Reading nanobody mutations against a PAAR domain-containing protein

The target was a PAAR domain-containing protein from Enterobacterales: MTKKLACMGDRTTNGSIITATSNYFEQGKQVAQHGDMASCLSCKGTFPISGTCDGIMNGSTRLVQDQDKVMCRCSDHRVVAQAQIFNK

The starting binder was this nanobody, numbered sequentially along its chain: QVQLVESGGGLVQPGGSLRLSCAASGFTFSNYVMGWFRQDPGKEREFVAALDPNTGYTAYADSVKGRFTISRDNAKNTLYLQMNNPKPEDTAVYYCARFDYSPDEDGGDGYWYWGQGTQVTVSS

Computed backbone of the complex, before any changes:
């Protein structure tokens, strides 16, 4: 199953994606990339996302896809992407 | 209560520079992640830059990286965007924004609170 790309404003299991620095857009929303930030309710802060998408990269930087980890103190904080498969 | 008032917009030549300001009031300015967004008519707002006050971390959209710099002056409760080497593609309404963390038991969303915006036009 092809994982969906995550955009600014998409939910995570414990917060939301708050930045999107890539040059890619999906349905008018900016796609997040490795190092973009998400909020964490439990940690009450913002933390980087570890992007793992290799299929389409923004230069050498991987885009964020569904289930990528938010690097907060929680062991199980993941992106929940609602965006469609990226179409270039 | 919460007010973000942008200023400093206007017409600028490509290769020139412009500094946008955002005067903030009604909250403890130094405690909030702040940022800049921009919007063309008929399109969604595009992320430009953000600054985390606790770590000093900055994020820039790749389209502006190396040309724009976000900064703040906590004594003046003011956020800045220094726009160097602007391009016609940077023409937009620029919005100052504060991230409003809103805990929610169902995996809540954080929300950006936006000001009214300031127009930047980069002529060719």
């Amino acid at each position: 199953m092809t994982k969906k790309l995550a955009c600014m404003g998409d939910r995570t299991t414990n917060g939301s994606i708050i930045t999107a620095t890539s040059n890619y857009f999906e349905q008018g929303k900016q796609v997040a990339q490795h190092g973009d930030m998400a909020s964490c309710l439990s940690c009450k802060g913002t933390f980087p996302i570890s992007g793992t998408c290799d299929g389409i990269m923004n230069g050498s930087t991987r885009l964020v896809q569904d289930q990528d980890k938010v690097m907060c103190r929680c062991s199980d904080h993941r992106v929940v992407a609602q965006a469609q498969i990226f179409n270039k | 209560q919460v007010q973000l008032v942008e200023s400093g917009g206007g017409l600028v030549q490509p290769g020139g520079s412009l500094r946008l300001s955002c005067a903030a009031s009604g909250f403890t300015f130094s405690n909030y992640v702040m940022g800049w967004f921009r919007q063309d008519p008929g399109k969604e707002r595009e992320f430009v830059a953000a600054l985390d006050p606790n770590t000093g971390y900055t994020a820039y959209a790749d389209s502006v990286k190396g040309r724009f710099t976000i900064s703040r002056d906590n004594a003046k409760n003011t956020l800045y965007l220094q726009m160097n080497n602007p391009k016609p593609e940077d023409t937009a309404v620029y919005y100052c924004a504060r991230f409003d963390y809103s805990p929610d038991e169902d995996g809540g969303d954080g929300y950006w609170y936006w000001g009214q915006g300031t127009q930047v036009t980069v002529s060719s």

All structures were computed, and every effect on binding was judged from how a prediction model scored the interface rather than measured.

The first variant was V33I/Y101F/G110M. Binder Y101, in CDR3, had packed against target S39, while V33 in CDR1 and G110 in CDR3 had only grazed target T46 and S16. By the score, the variant was inferior to the starting design. It had no reliable pose, so the loss could not be traced to any one mutation.

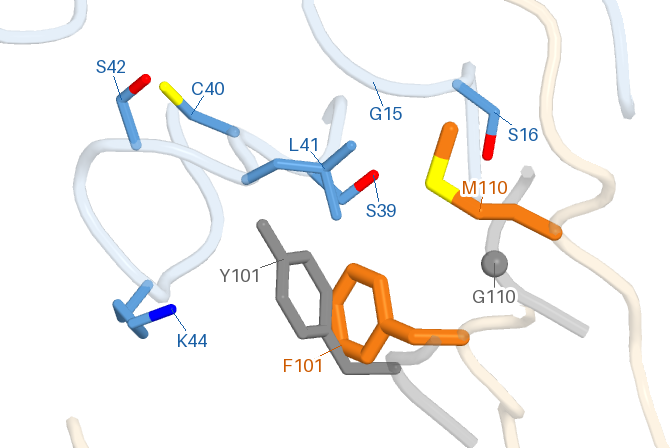
Y101F and G110M are shown near target S16 and S39, with old side chains gray, new ones orange and target residues blue. Each close-up shows one of several predicted models, with close polar atoms joined by dashes; only those that persist from model to model count as bonds in the text.

A59E/Y101E/G107P also changed the residue against target S39. Binder A59, in CDR2, had brushed target T21, and G107 had made no lasting contact. This combination scored as far inferior and could not be placed with confidence. Two new negative charges, a lost ring and a stiffer loop were all possible causes.

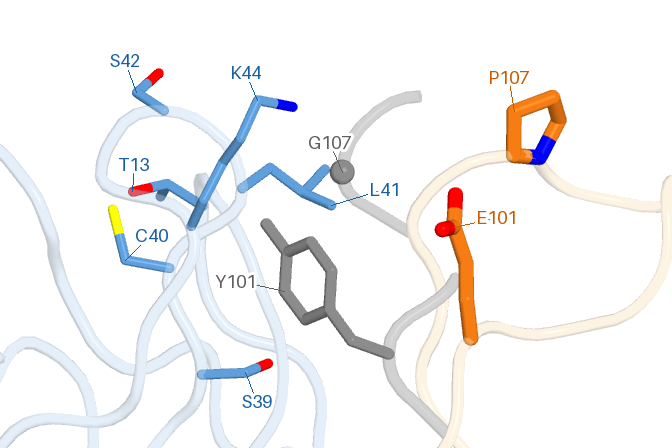
Y101E and G107P are laid onto the earlier pose near target T13, S39 and L41.

In D52H/F99M/P103M, the CDR2 residue D52 had hydrogen-bonded to target T46, F99 in CDR3 had packed on target I18 and S39, and P103 had lacked a steady partner. The result was far inferior by the score, with no dependable pose. Histidine may have been too bulky to reproduce the short aspartate's bond.

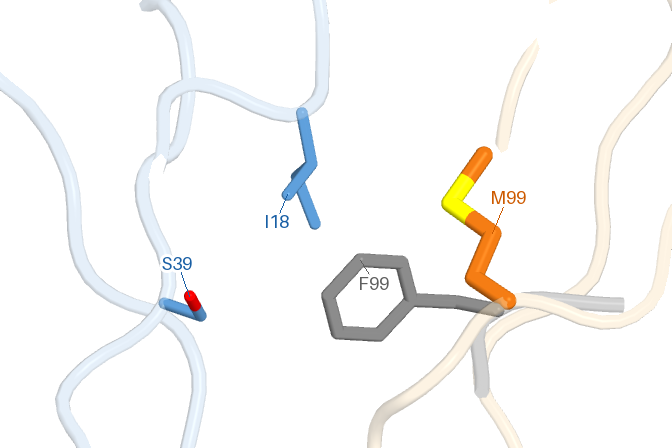
F99M is laid onto the earlier pose beside target I18 and S39.

Y101F/G107D/D109N altered only CDR3, where Y101 had rested on target S39, G107 had held no contact and D109 had grazed target R11. It was superior by the score and became the baseline. F101 packed on target K44 and G45 as well as S39, N109 lightly touched target R11, G15 and S16, and D107 found no partner. Losing the hydroxyl plausibly let the ring settle against more of the surface. Y101F had also been in the inferior first variant, however, so the accompanying mutations mattered.

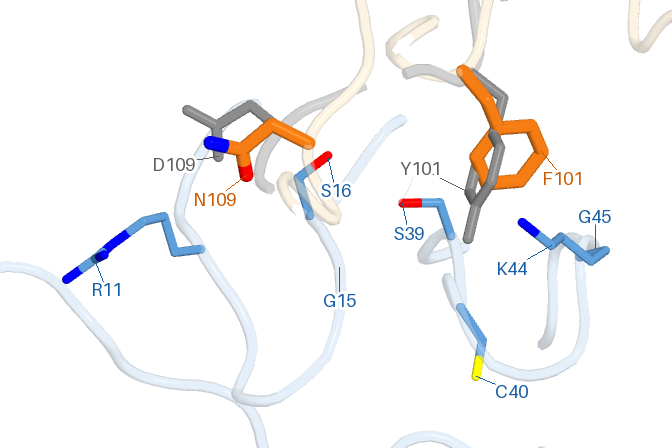
Y101F and D109N are shown with target R11, S16, S39, K44 and G45.

D52Q/F101T/N109E replaced that ring, the lightly touching N109, and D52, which had packed on target M37 while bonding to T46. The score rated it far inferior. The nanobody adopted a different pose: Q52 hydrogen-bonded to target T21, D36 and the G35 backbone, T101 merely brushed target H34, and E109 formed a salt bridge with target K69. These new polar contacts apparently did not make up for the original arrangement.

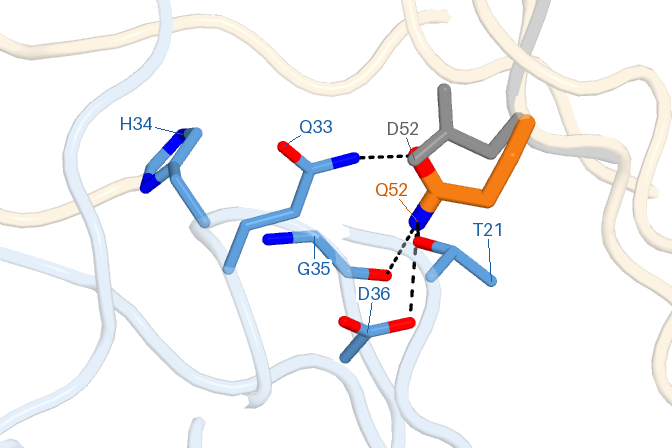
D52Q is shown near target T21, G35 and D36, with the old binder laid onto the new pose.

V33L/D52Q/W112I changed a residue in each CDR. V33 had grazed target T46, D52 had held target M37 and T46, and W112 had both packed on target I18 and hydrogen-bonded to its backbone. Against the baseline it scored as far inferior, and its pose was uncertain. Isoleucine has no side-chain donor, so two hydrogen bonds may have gone at once.

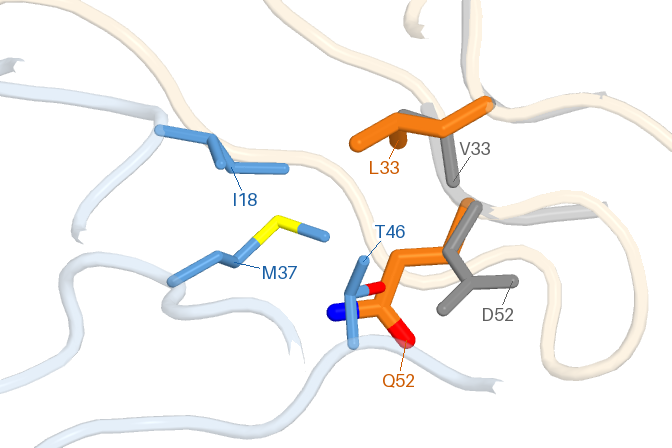
D52Q and V33L are laid onto the earlier pose near target I18, M37 and T46.

Next came D52T/F99L/E105M. Besides D52 at target M37 and T46, it replaced F99, which had lain on target I18 and S39, and E105, which had skimmed target L41. It was far inferior by the score, and no clear pose emerged. Threonine can hydrogen-bond, but it lacks aspartate's charge and reach, which may have mattered here.

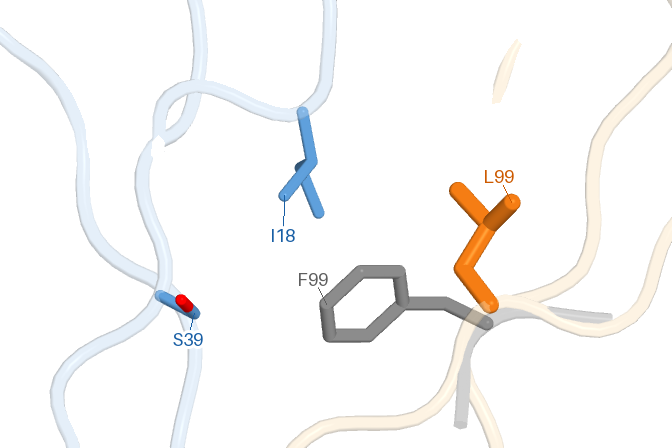
F99L is laid onto the earlier pose next to target I18 and S39.

D52N/G108A/W112L changed the binder's bonding partners for target T46 and I18, along with G108, which had lain loosely along target G15, S16, S39 and L41. The score placed it far below the baseline, again without a trustworthy pose. Asparagine nearly matches aspartate in shape, hinting that charge counted, though the lost tryptophan was an equally good explanation.

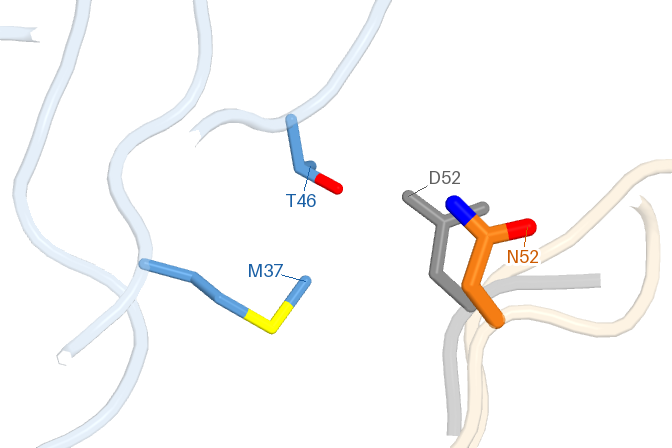
D52N is laid onto the earlier pose beside target M37 and T46.

D52Q/F101T/G108H replaced the aspartate at target T46, the ring on target S39, K44 and G45, and the glycine near target S16. This variant was far inferior by the score and had no convincing placement. It shared D52Q/F101T with the variant that had shifted pose, which cast suspicion on that pair without separating the two.

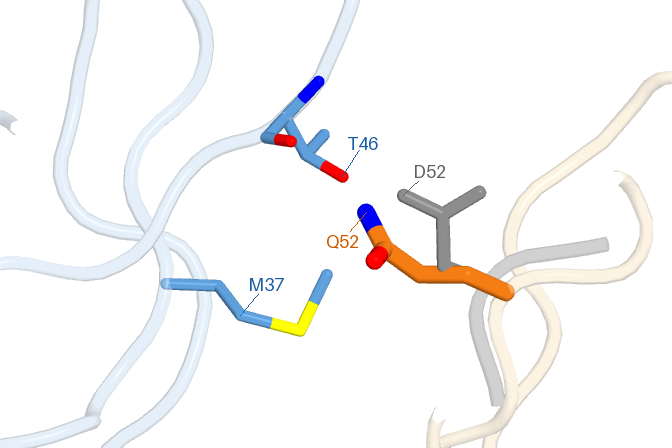
D52Q is laid onto the earlier pose near target M37 and T46.

Y57I/F101K exchanged two aromatic residues. Y57, in CDR2, had packed on target M37 and bonded to the target G35 backbone, and F101 had covered target S39, K44 and G45. The pair proved far inferior by the score. I57 retained the M37 packing but lost the hydrogen bond, and K101 only grazed target L41. A flexible, positive side chain was probably a poor substitute for a flat ring beside the target's own lysine.

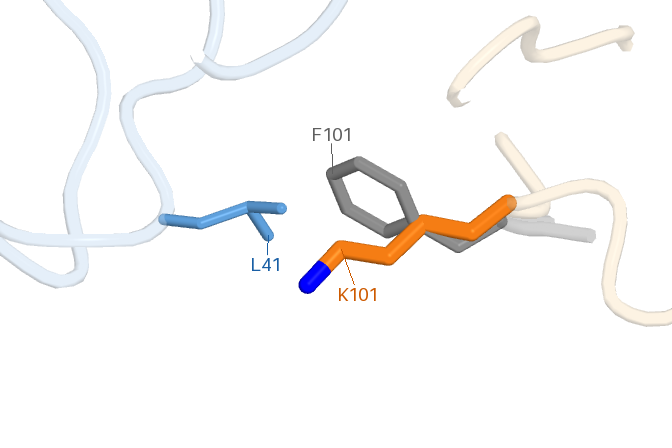
F101K is shown near target L41, with the old binder laid onto the new pose.

A50S/F101Y added a hydroxyl to each of two residues: A50, in CDR2, which had brushed target T19, and the same F101 ring. By the score it was inferior. S50 still barely reached target T19. Y101 packed on target S39 and L41 and bonded to the C40 backbone, but no longer packed on K44 and G45. The new bond may have been worth less than the packing it displaced.

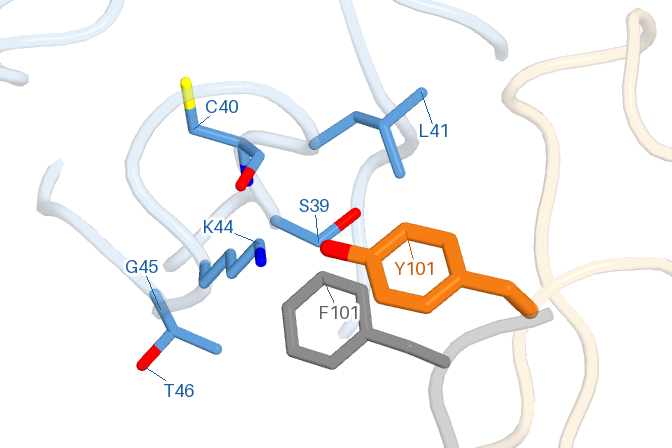
F101Y is shown with target S39, C40, L41, K44 and G45.

D52N/W112Y made conservative substitutions at the residues bonded to target T46 and the target I18 backbone. The outcome was far inferior by the score, with no well-defined pose. Both replacements could still form hydrogen bonds, which suggested that charge or exact geometry mattered at one site or both.

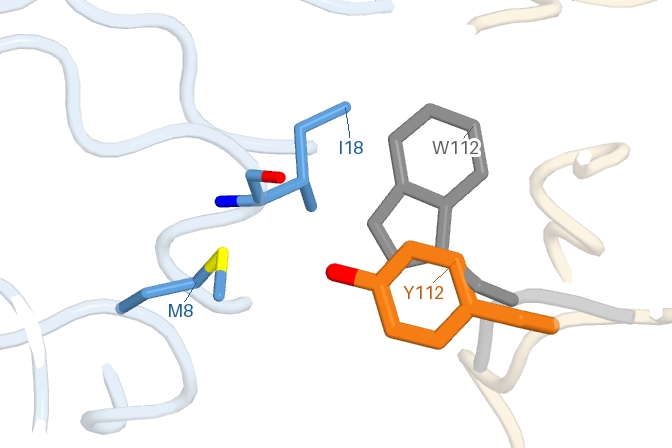
W112Y is laid onto the earlier pose beside target M8 and I18.

In F99W/D106R/N109G, F99 had packed on target I18 and S39, D106 had had no regular partner, and N109 had skimmed target R11, G15 and S16. The score ranked this variant as superior, and it was carried forward as the baseline. W99 kept both packing contacts, R106 bonded through its backbone to target R11, and G109 brushed target L41. The unchanged G108 gained a backbone hydrogen bond to target S16. Glycine at 109 may have freed the loop to lie closer, though no mutation was tested alone.

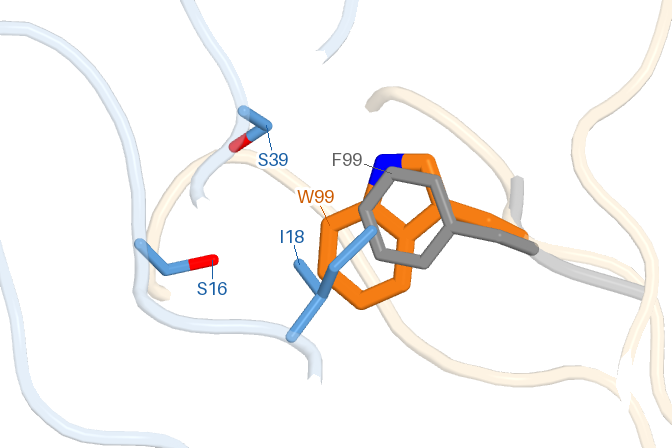
F99W is shown with target S16, I18 and S39.

F101H/G108D/W112F acted on three CDR3 contacts: F101 on target S39, L41, K44 and G45, G108 bonded to target S16, and W112 on target I18. It came out inferior by the score. H101 had no steady contact, D108 only grazed target S16, and F112 packed on target M8 instead of I18. Binder A59 gained packing on target T19, but that seemingly could not offset the loosened loop.

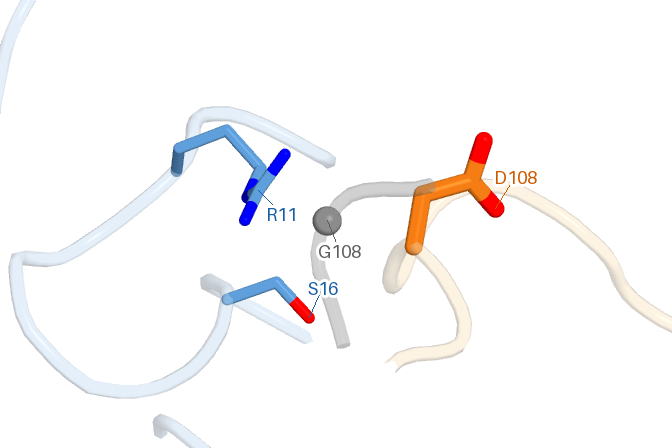
G108D is shown near target R11 and S16.

A59D/W99H/G108S put polar side chains where A59 had brushed target T21 and M37, W99 had packed on target I18 and S39, and G108 had bonded to target S16. Its score was far inferior to the baseline's, and the pose was unresolved. A carboxylate in the tight space at 59, or any side chain at 108, might have disturbed the fit.

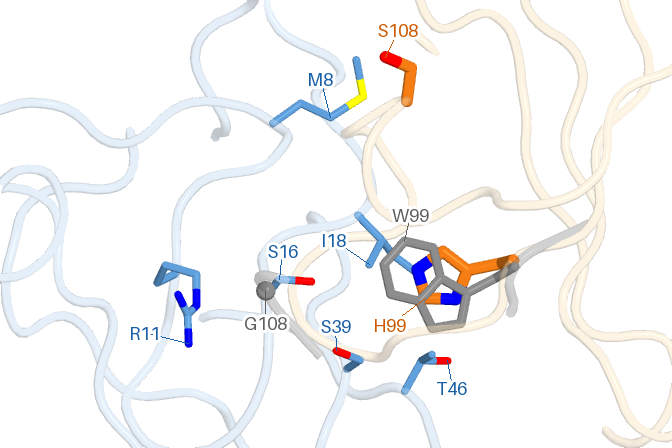
G108S and W99H are laid onto the earlier pose near target S16, I18 and S39.

F101Y/R106N/G108F changed the ring spanning target S39, L41, K44 and G45, and the residues whose backbones had bonded to target R11 and S16. The variant was inferior by the score. Y101 packed on and bonded to target S39 alone, N106 lost its contact, and F108 packed on target T13, N14, G15 and L41 without the S16 bond. Binder D52 and A59 gained packing on target T46 and T19, while W99 left target S39. The bulky F108 may have propped the loop away from the surface.

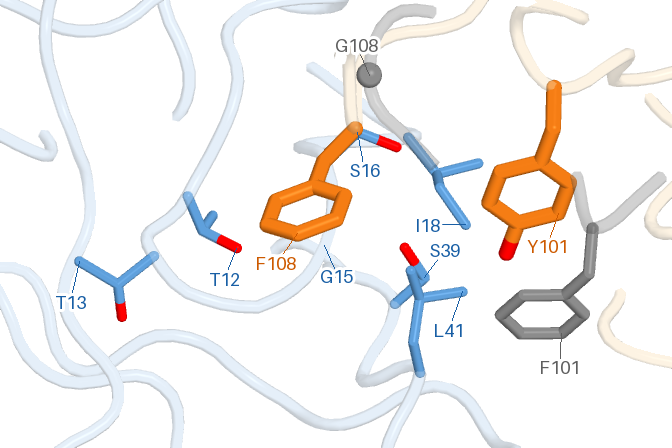
G108F and F101Y are shown with target T13, G15, S16, S39 and L41.

A50G/W99N shrank two residues: A50, which had grazed target T19, and W99, which had packed on target I18 and S39. This pair was superior by the score and became the new baseline. G50 made no steady contact and N99 packed only on target I18, but binder E44, A59 and F101 gained packing on target F25, T19 and T46, respectively. Removing bulk may have let neighboring residues settle closer. A ring at 99 was evidently dispensable in this setting.

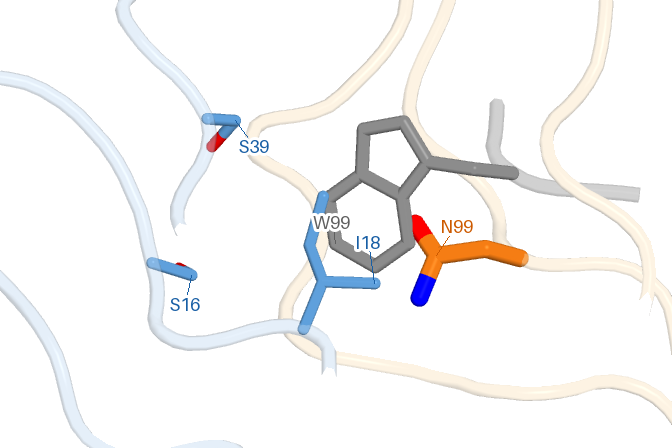
W99N is shown beside target S16, I18 and S39.

G109F/W112V replaced G109, which had lightly touched target S16, I17, I18 and S39, and W112, the partner of target I18. The score judged it far inferior, and the baseline stood. Neither new residue held a contact. Binder Y111 took over the bond to the target I18 backbone and packed on target M8, and binder E46 packed on target F25. However, N99 lost target I18 and G108 lost its bond to target S39, suggesting that CDR3 had rearranged into a poorer fit.

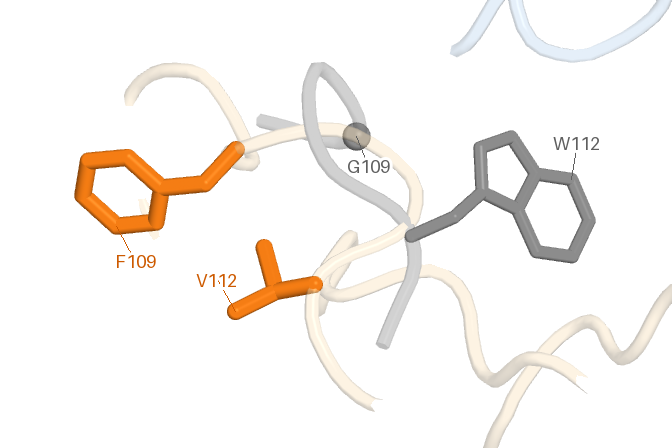
G109F and W112V are shown with the old binder laid onto the new pose and no target residue close enough to draw.

The best design overall carried A50G/F99N/Y101F/D106R/G107D/D109G relative to the start. It was far superior to the start by the score, with a moderately confident predicted interface. Its sequence was: QVQLVESGGGLVQPGGSLRLSCAASGFTFSNYVMGWFRQDPGKEREFVAGLDPNTGYTAYADSVKGRFTISRDNAKNTLYLQMNNPKPEDTAVYYCARNDFSPDERDGGGYWYWGQGTQVTVSS

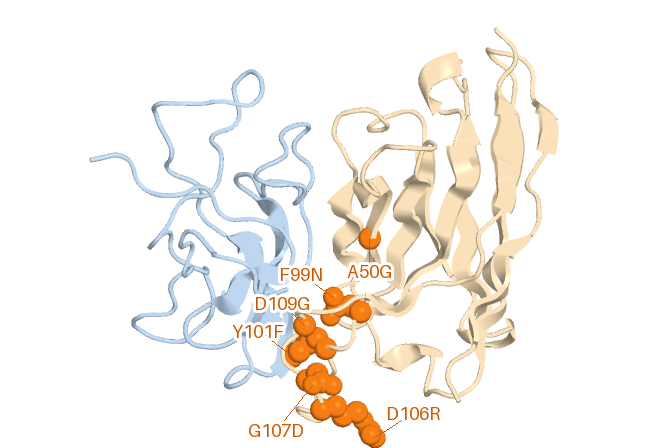
The whole final complex is shown with the target pale blue, the binder pale orange and side chains that differ from the start as orange spheres.

The predictions favored aspartate at binder position 52, bonded to target T46, and tryptophan at 112, packed on target I18 and bonded to its backbone. Every variant that replaced either was inferior, although each also carried other mutations. At 101 they favored a nonpolar ring, with phenylalanine covering target S39, L41, K44, G45 and T46. Glycines at 108 and 109 appeared to suit a close approach, allowing backbone bonds from 108 to target S16 and S39. Position 99 accepted phenylalanine, tryptophan or asparagine against target I18, with asparagine preferred when paired with glycine at 50.

In CDR2, Y57 packed on target M37 and the small A59 on target T19. The framework, never mutated, supplied the rest: binder F37 and F47 on target M8, F47 also at target T19, T21 and Q30, E44 on target F25 and G28, and D62 hydrogen-bonded to target T21, Q33 and N58. The predictions argued against replacing D52 or W112, placing polar or charged side chains at 101, adding acids at 59, and crowding 108 or 109.